# A minibinder against the bacterial bS18 alanine N-acetyltransferase

The target was the bacterial enzyme that acetylates the N-terminal alanine of ribosomal protein bS18. The site spanned helices, strands and connecting loops, with aromatic and aliphatic side chains interspersed among charged ones.

Target sequence: MDFYIKNVSKNDLAEILEIEKVCHARPWDEKAFNVEISKFFSALSFFFAARDKASDRLLGYIIADKIADYAHISNVAVAPEFRKNGIATGLLKQVERQVFAAGLSSLTLEVRENNEAALEMYKKFGYEIKGRRPKFYEDKYDGLIMWKRL

Starting binder, 65 residues: MKFTEKEKSFINLYLNGYRNSGGKKPSFEFSISFSPNPKVKEELKALSEEEKKELVKKAEKVLNQ

Backbone model:
Amino acid sequence: MDFYIKNVSKNDLAEILEIEKVCHARPWDEKAFNVEISKFFSALSFFFAARDKASDRLLGYIIADKIADYAHISNVAVAPEFRKNGIATGLLKQVERQVFAAGLSSLTLEVRENNEAALEMYKKFGYEIKGRRPKFYEDKYDGLIMWKRL
Amino acid sequence: MKFTEKEKSFINLYLNGYRNSGGKKPSFEFSISFSPNPKVKEELKALSEEEKKELVKKAEKVLNQ
Repeated sequence: MDFYIKNVSKNDLAEILEIEKVCHARPWDEKAFNVEISKFFSALSFFFAARDKASDRLLGYIIADKIADYAHISNVAVAPEFRKNGIATGLLKQVERQVFAAGLSSLTLEVRENNEAALEMYKKFGYEIKGRRPKFYEDKYDGLIMWKRL
Repeated sequence: MKFTEKEKSFINLYLNGYRNSGGKKPSFEFSISFSPNPKVKEELKALSEEEKKELVKKAEKVLNQ
């Protein structure tokens, strides 16, 4: 699958919201995405989307936020019908490159303890489990805290 | 609007708490729990109650812009 990665803008928002609803048990609301898109917040966040080169359909997105000397990946989503096409990998590479270029040395994230596919992907990228948030997801599943030094 | 580096860090932690509490206002403690860096967490915990209230007000302003 041939896709390109771009900075997110307001024009992407409707498609992002549709993917968010199907990808997450607790989807973000529009307000949360608008903050990430705002000009003020663009200096504090890394927000990229992947689009199909042929159809220009939005395929997925990633958000990372600067916190002190590290960045936190707060959202990653790929539309279910386009999974296993390297889209999440491409988005993650882009965020890691831009976080490093911004002078930050580390990335962190949470992943649901039973999400084996995401765990395997992050381990393959060099992320390591460093902690756990009890009942983080739906007040039921623990969130595994993973870190990578860039 | 201009923020210090500490304020920027808290704002991002607060927004993370907001998103992870289903769009409800997160507590100060829940927000800072998203910092796996103990130094950042301890610095924010040590703030006075008045300083914590000011940080929350600034983060709410960003959320509701």

All structures and outcomes described here were computed, not measured experimentally. Each variant was built on the best design so far, the parent sequence, and compared with it.

## The first helix and its flanking contacts

G22D/L63A: predicted binding deteriorated sharply relative to the parent sequence. Binder Gly22 had only grazed target Arg26, while Leu63, in the binder's fourth helix, had rested against target Lys31. The variant had no reliable pose, so the cost could not be divided between adding a charge to a loop and shortening a packing side chain.

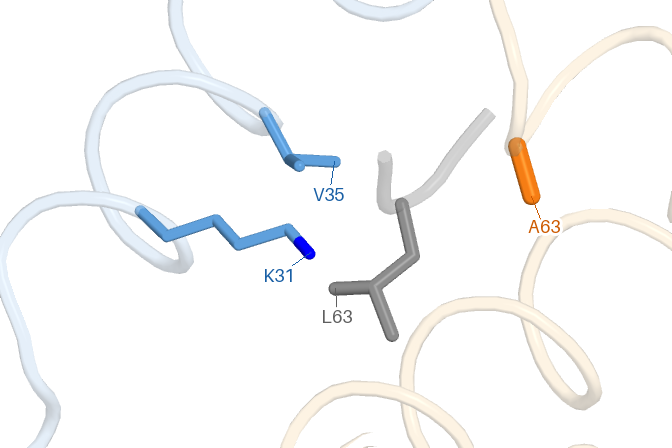
L63A near target Lys31 and Val35, with the old side chain gray, the new one orange and target residues blue. Here and below, any dashes link polar atoms that lie close in one sampled model; only those that persist from model to model count as bonds in the text.

The K8F/G22D change hurt predicted binding. Lys8, in the binder's first helix, had lain against target Leu44, seemingly a reasonable partner for phenylalanine, but again no dependable pose emerged. The shared aspartate was a suspect in both variants, although it was never tested alone.

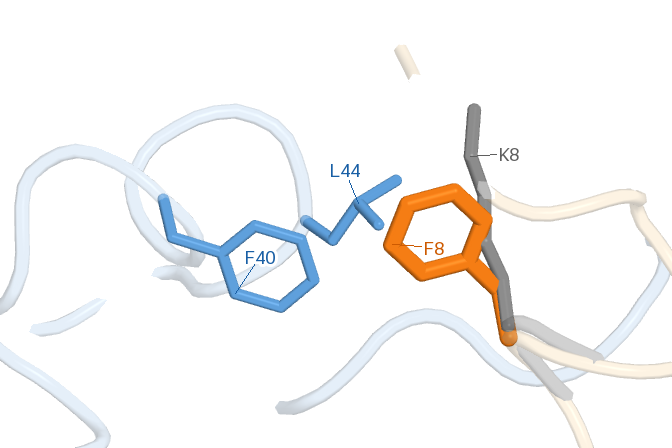
K8F beside target Phe40 and Leu44.

With E5D in place, the modelled binder appeared to match the parent sequence, which was retained. Binder Glu5 had formed a salt bridge with target Lys66, whereas aspartate, one methylene shorter, held no steady contact. That ion pair evidently contributed little.

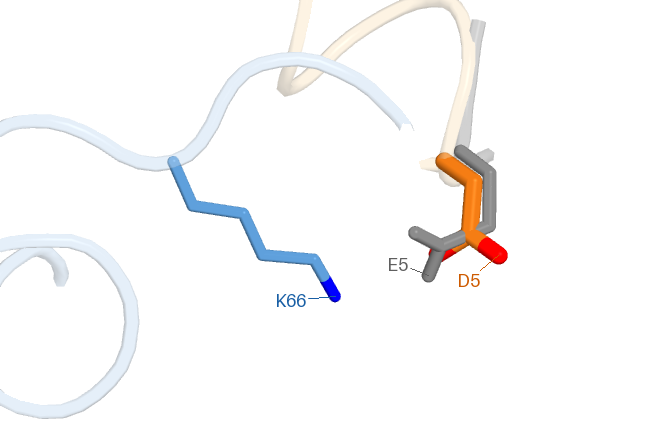
E5D and target Lys66.

N16L/S35Q: predicted binding held steady, and neither replacement was kept. Binder Leu16 traded asparagine's hydrogen bond to target His72 for packing against His72 and target Ser74. In the loop after the binder's second helix, Gln35 lost serine's hydrogen bond to target Tyr70, but the backbone of binder Phe34 gained one to that tyrosine. Gains and losses may have cancelled.

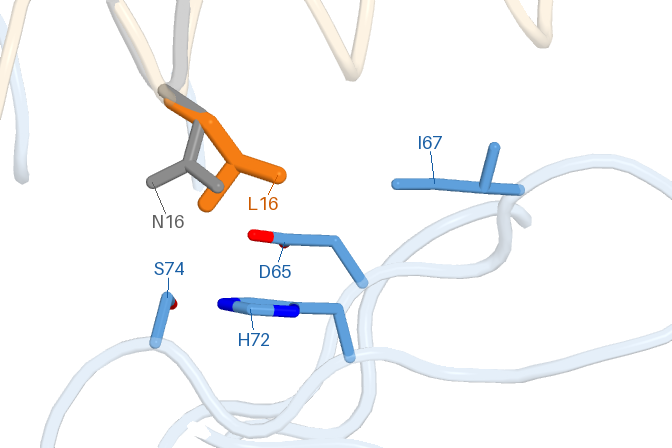
N16L among target Asp65, Ile67, His72 and Ser74.

The N12R/L15K change weakened predicted binding. Binder Asn12 had fitted against target Phe41, Asp65 and Ile67 while hydrogen-bonding to the backbone of target Lys66, and binder Leu15 had covered target Val35 and Phe41. No convincing pose remained. Two long cations were probably ill suited to this closely packed, partly hydrophobic surface.

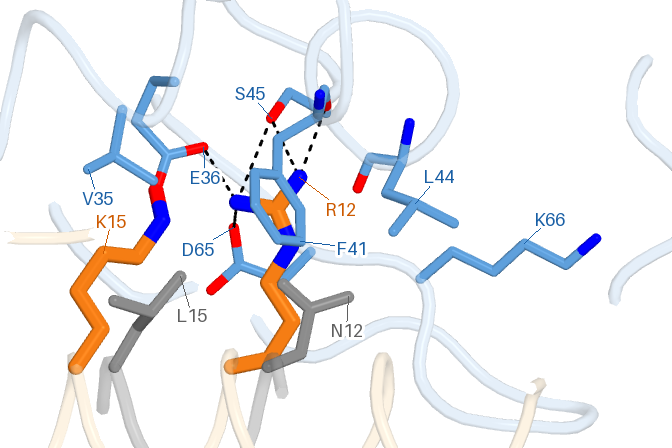
N12R/L15K with target Val35, Phe41, Asp65 and Lys66.

## The end of the first helix and the loop after the second

With Y18H/S35T in place, the modelled binder appeared to underperform the parent sequence. Binder Tyr18 had both packed against and hydrogen-bonded to target Asp29, and binder Ser35 had bonded to target Tyr70. Both replacements could still form hydrogen bonds, but histidine has less reach and threonine is branched. Without a trustworthy pose, neither could be singled out.

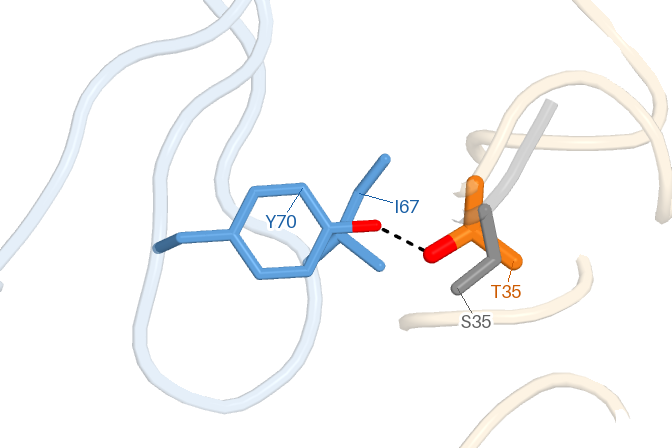
S35T beside target Ile67 and Tyr70.

N20H/S35A: predicted binding improved, and this variant became the parent sequence. Binder Asn20 had merely brushed target Arg26 and Phe136. His20 packed against Phe136 and hydrogen-bonded to its backbone, while its own backbone bonded to Arg26. Binder Ala35 gave up the bond to target Tyr70, and neighbouring Pro36 lost its packing on target Tyr70 and Thr108. The imidazole, both flat and polar, was the likelier source of the gain, though the replacements were not separated.

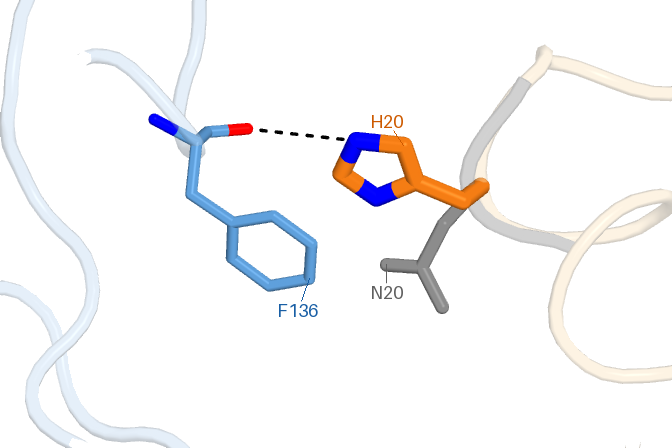
N20H and target Phe136.

The H20E/A35L change reduced predicted binding. Binder Glu20 kept none of histidine's contacts, and Leu35 only skimmed target Ile67 and Tyr70. The first helix also changed partners, with binder Asn12 and Leu15 leaving target Phe41 and meeting target Lys39. This was consistent with a ring at position 20 helping to seat the helix, although leucine may have contributed to the loss.

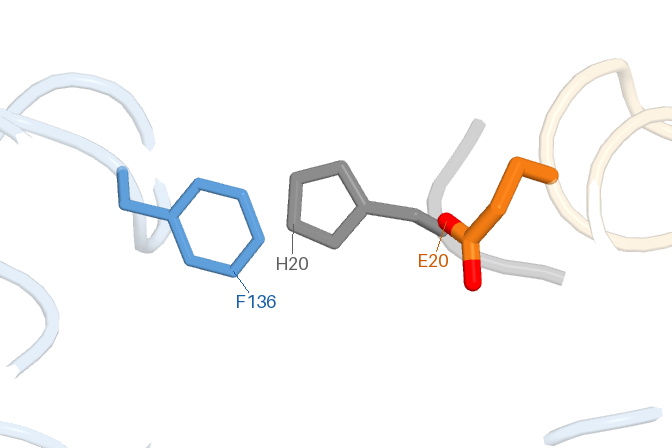
H20E and target Phe136.

With F34W in place, the modelled binder appeared to equal the parent sequence, so phenylalanine stayed. In the binder's second helix, Trp34 preserved the backbone hydrogen bond to target Arg133 and the packing on target Phe136, and added packing against the arginine. However, binder Asn16 and His20 lost their bonds to target His72 and the Phe136 backbone, respectively, perhaps offsetting the larger ring's benefit.

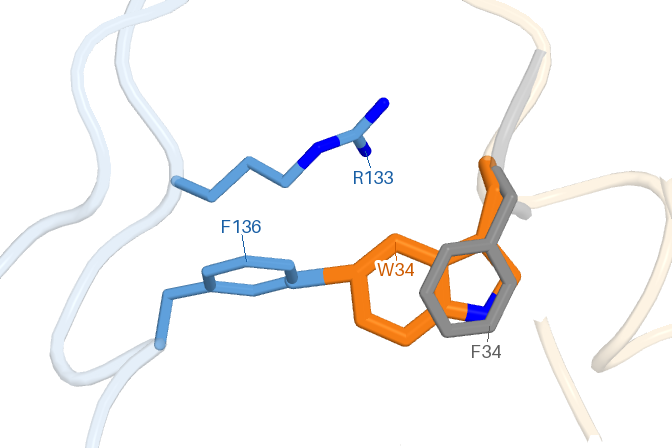
F34W against target Arg133 and Phe136.

## Facing the target's helices

L63T: predicted binding fell below that of the parent sequence. Binder Thr63 packed on target Val35 instead of Lys31, and adjacent binder Asn64 lost its hydrogen bond to that lysine. Leucine's longer hydrocarbon probably suited the aliphatic stem of Lys31 and helped position the binder's C-terminus, which would also fit the earlier result with alanine.

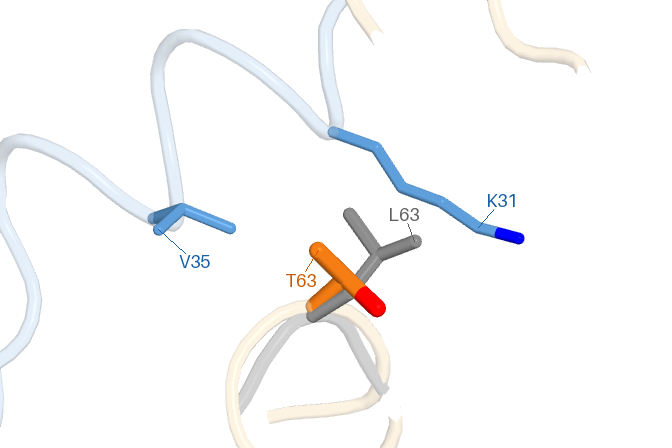
L63T near target Lys31 and Val35.

The F3Q/R19W change was unfavourable for predicted binding. Binder Gln3 lost phenylalanine's contact with target Phe40. Binder Arg19 had done two jobs, packing on target Trp28 and Ala32 while forming salt bridges with target Glu36 and Asp65. Tryptophan kept the packing and reached target Val35, but could not pair with the acids. Leaving them uncompensated was a plausible cost, though binder Asn12 also lost packing.

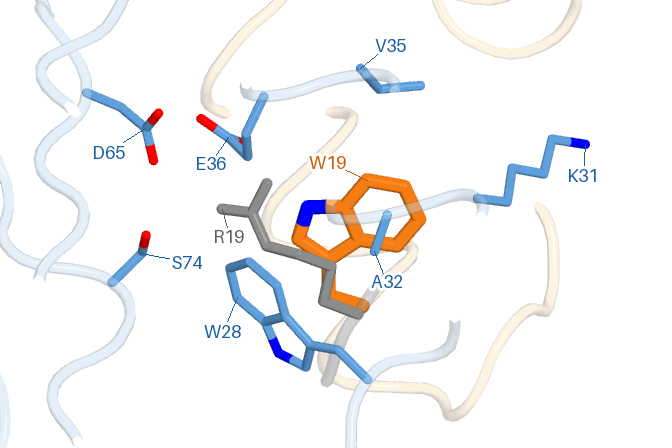
R19W among target Trp28, Ala32, Val35, Glu36 and Asp65.

With L15R/Y18W in place, the modelled binder appeared to fall short of the parent sequence. Binder Arg15 retained leucine's contact with target Phe41, added salt bridges to target Glu36 and Asp65, and hydrogen-bonded to target Ser45. Binder Trp18 left target Asp29 for Lys31, Ala32 and Val35. The new contacts looked attractive, but those acids were already served by binder Arg19 in the parent sequence. They may not have repaid the loss of the tyrosine's bond and of binder Asn12's packing on target Phe41 and Asp65.

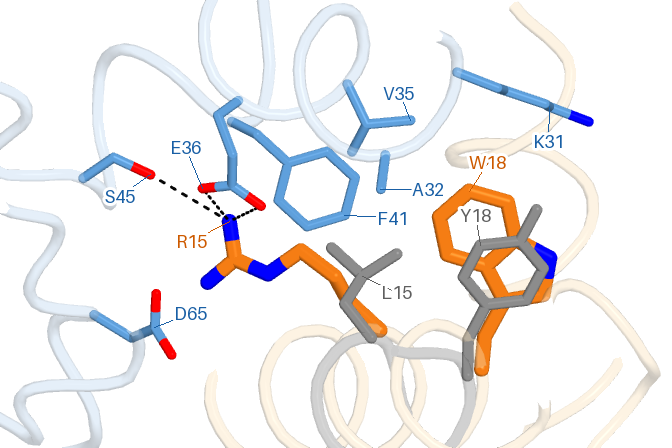
L15R/Y18W with target Lys31, Ala32, Val35, Glu36, Phe41 and Asp65.

M1D/R19P: predicted binding dropped steeply, leaving no credible pose. Binder Met1 had scarcely reached target Phe40, so position 19 was the likelier cause. Proline removed the charge that had paired with target Glu36 and Asp65 and, lacking an amide hydrogen, could also have distorted the binder's first helix.

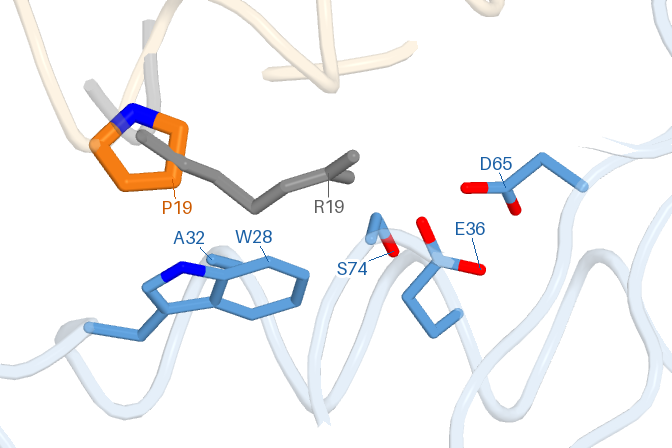
R19P near target Trp28, Ala32, Glu36 and Asp65.

## Along the target's strands and loops

The F34M/A35I change greatly weakened predicted binding. Binder Met34 packed against target Arg133 and Phe136 but lost the backbone hydrogen bond to Arg133 that both aromatic residues had made. Binder Ile35 hardly met target Tyr70, and binder His20 lost its bond to target Arg26. A flexible side chain next to a branched one may have unsettled this segment's backbone.

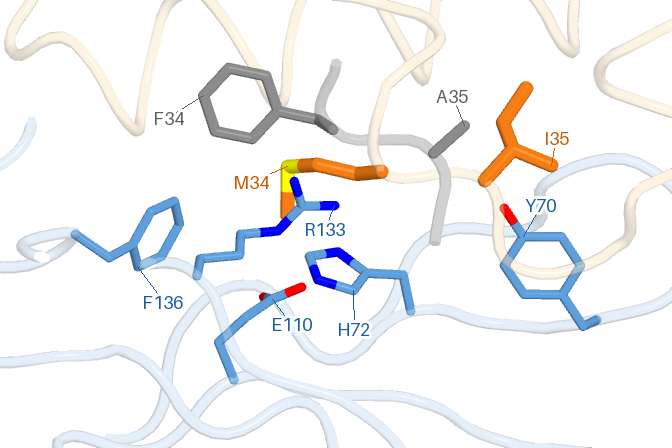
F34M/A35I with target Tyr70, Arg133 and Phe136.

With Y18Q in place, the modelled binder appeared weaker than the parent sequence. Glutamine made no lasting contact where tyrosine had engaged target Asp29, and binder His20 and Phe34 lost hydrogen bonds to target Phe136 and Arg133, respectively. This single replacement suggested that the phenol steadied more than its own contact, in keeping with the histidine and tryptophan variants.

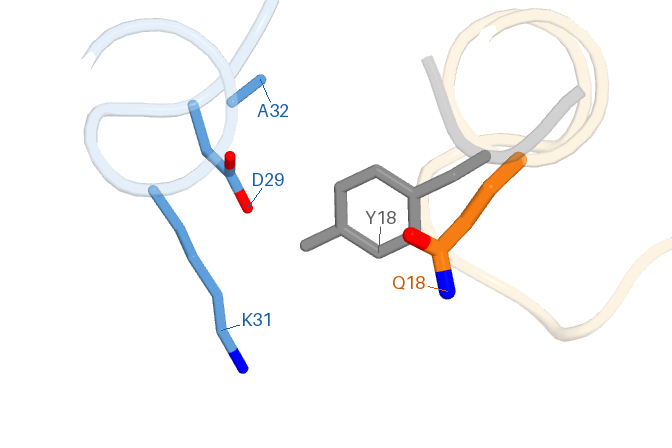
Y18Q near target Asp29, Lys31 and Ala32.

S9R: predicted binding declined relative to the parent sequence. Binder Ser9 had hydrogen-bonded to the backbone of target Ala68, whereas arginine lay against target Ile67. Along the binder's first helix, Glu5, Asn12 and Leu13 lost contacts with target Lys66, Phe41 and Ile67, respectively. A small side chain probably allowed a closer approach.

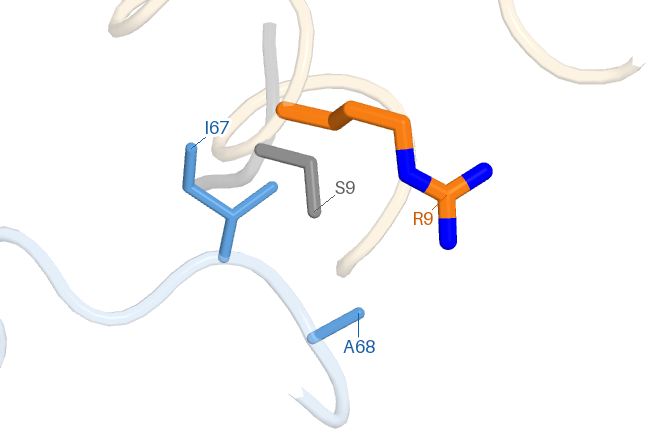
S9R beside target Ile67 and Ala68.

The P36S change strengthened predicted binding substantially and was carried forward. In the parent sequence, this loop proline had packed only on target Trp147. Binder Ser36 kept that contact, restored packing on target Tyr70 and Thr108, and formed a hydrogen bond to target Arg133 and another, through its backbone, to Tyr70. Replacing proline frees an amide hydrogen and relaxes the backbone, which probably let the loop settle against the target. The gain came despite lost contacts between binder Asn12 and target Ile67, and between binder Asn16 and target His72.

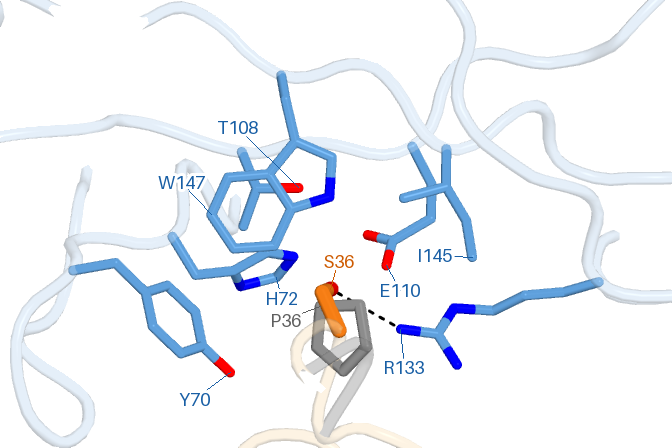
P36S among target Tyr70, Thr108, Arg133 and Trp147.

## The periphery and the binder's central loop

With E7D/K41A in place, the modelled binder appeared to outbind the parent sequence, and both replacements were kept. Neither position, in the binder's first and third helices, held a steady target contact before or after. Binder Asn12 regained its packing on target Ile67, but the contacts did not explain how these replacements helped.

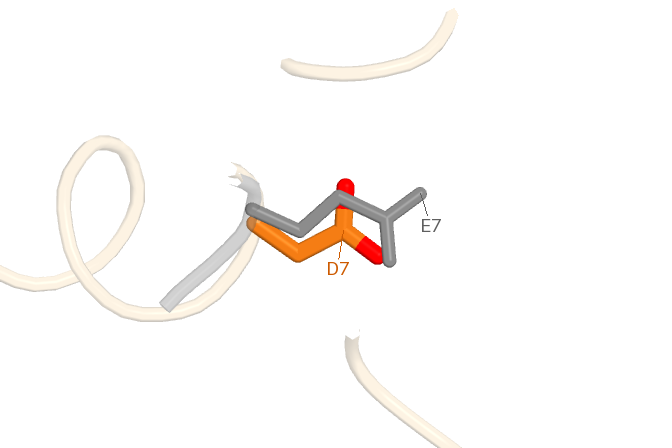
E7D, with no target residue close enough to be drawn.

S21A/S36Q: predicted binding deteriorated severely, and the binder adopted a different pose. Binder Ser21 had only glanced off target Arg26, and alanine made no steady contact. Binder Gln36 lost all of serine's interactions, ending up in faint contact with target Arg26 and Arg112. Glutamine also has a free backbone amide, so its length was the likelier problem, although Ala21 could not be excluded.

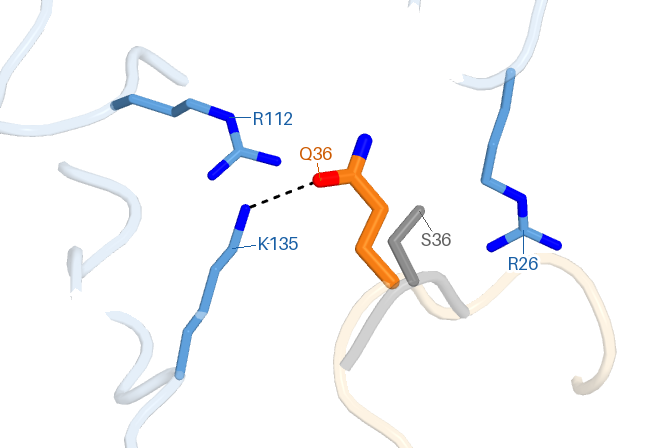
S36Q with target Arg26, Arg112 and Lys135, the old binder laid onto the new pose.

## What the target wants from a binder

The best design carried E7D/N20H/S35A/P36S/K41A. It had a confidently modelled interface and was predicted to bind far better than the starting binder.

Final sequence: MKFTEKDKSFINLYLNGYRHSGGKKPSFEFSISFASNPKVAEELKALSEEEKKELVKKAEKVLNQ

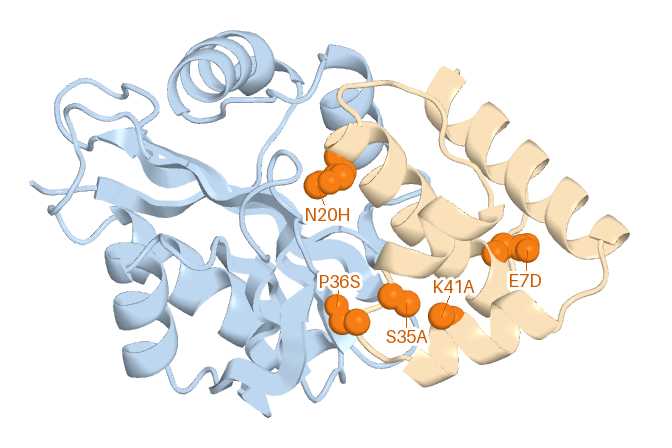
The final complex, with the target pale blue, the binder pale orange and the side chains that differ from the start as orange spheres.

Along the binder's first helix, the predictions favoured a small Ser9 at the backbone of target Ala68, a compact polar Asn12 at the backbone of target Lys66, and a hydrophobic Leu15 on target Val35 and Phe41. Further along, they favoured Tyr18 for target Asp29, Arg19 for target Glu36 and Asp65, and His20 for target Phe136. Only positions 9 and 18 among these were tested alone.

Elsewhere, the models preferred an aromatic ring at binder position 34 against target Phe136, and leucine at 63 against target Lys31. The clearest single gain came from serine at binder position 36, small enough to fit by target Tyr70, Thr108 and Trp147 while hydrogen-bonding to Tyr70 and Arg133.

The predictions argued against long cations at binder positions 9, 12 and 15, and against proline or glutamine at 36. Variants with an acid at 20 or 22, a branched residue at 35, or no arginine at 19 also fared worse, though always alongside another replacement. Binder Glu5's salt bridge appeared dispensable, and extra contacts brought no predicted benefit when they came at the expense of established hydrogen bonds and packing along the first helix.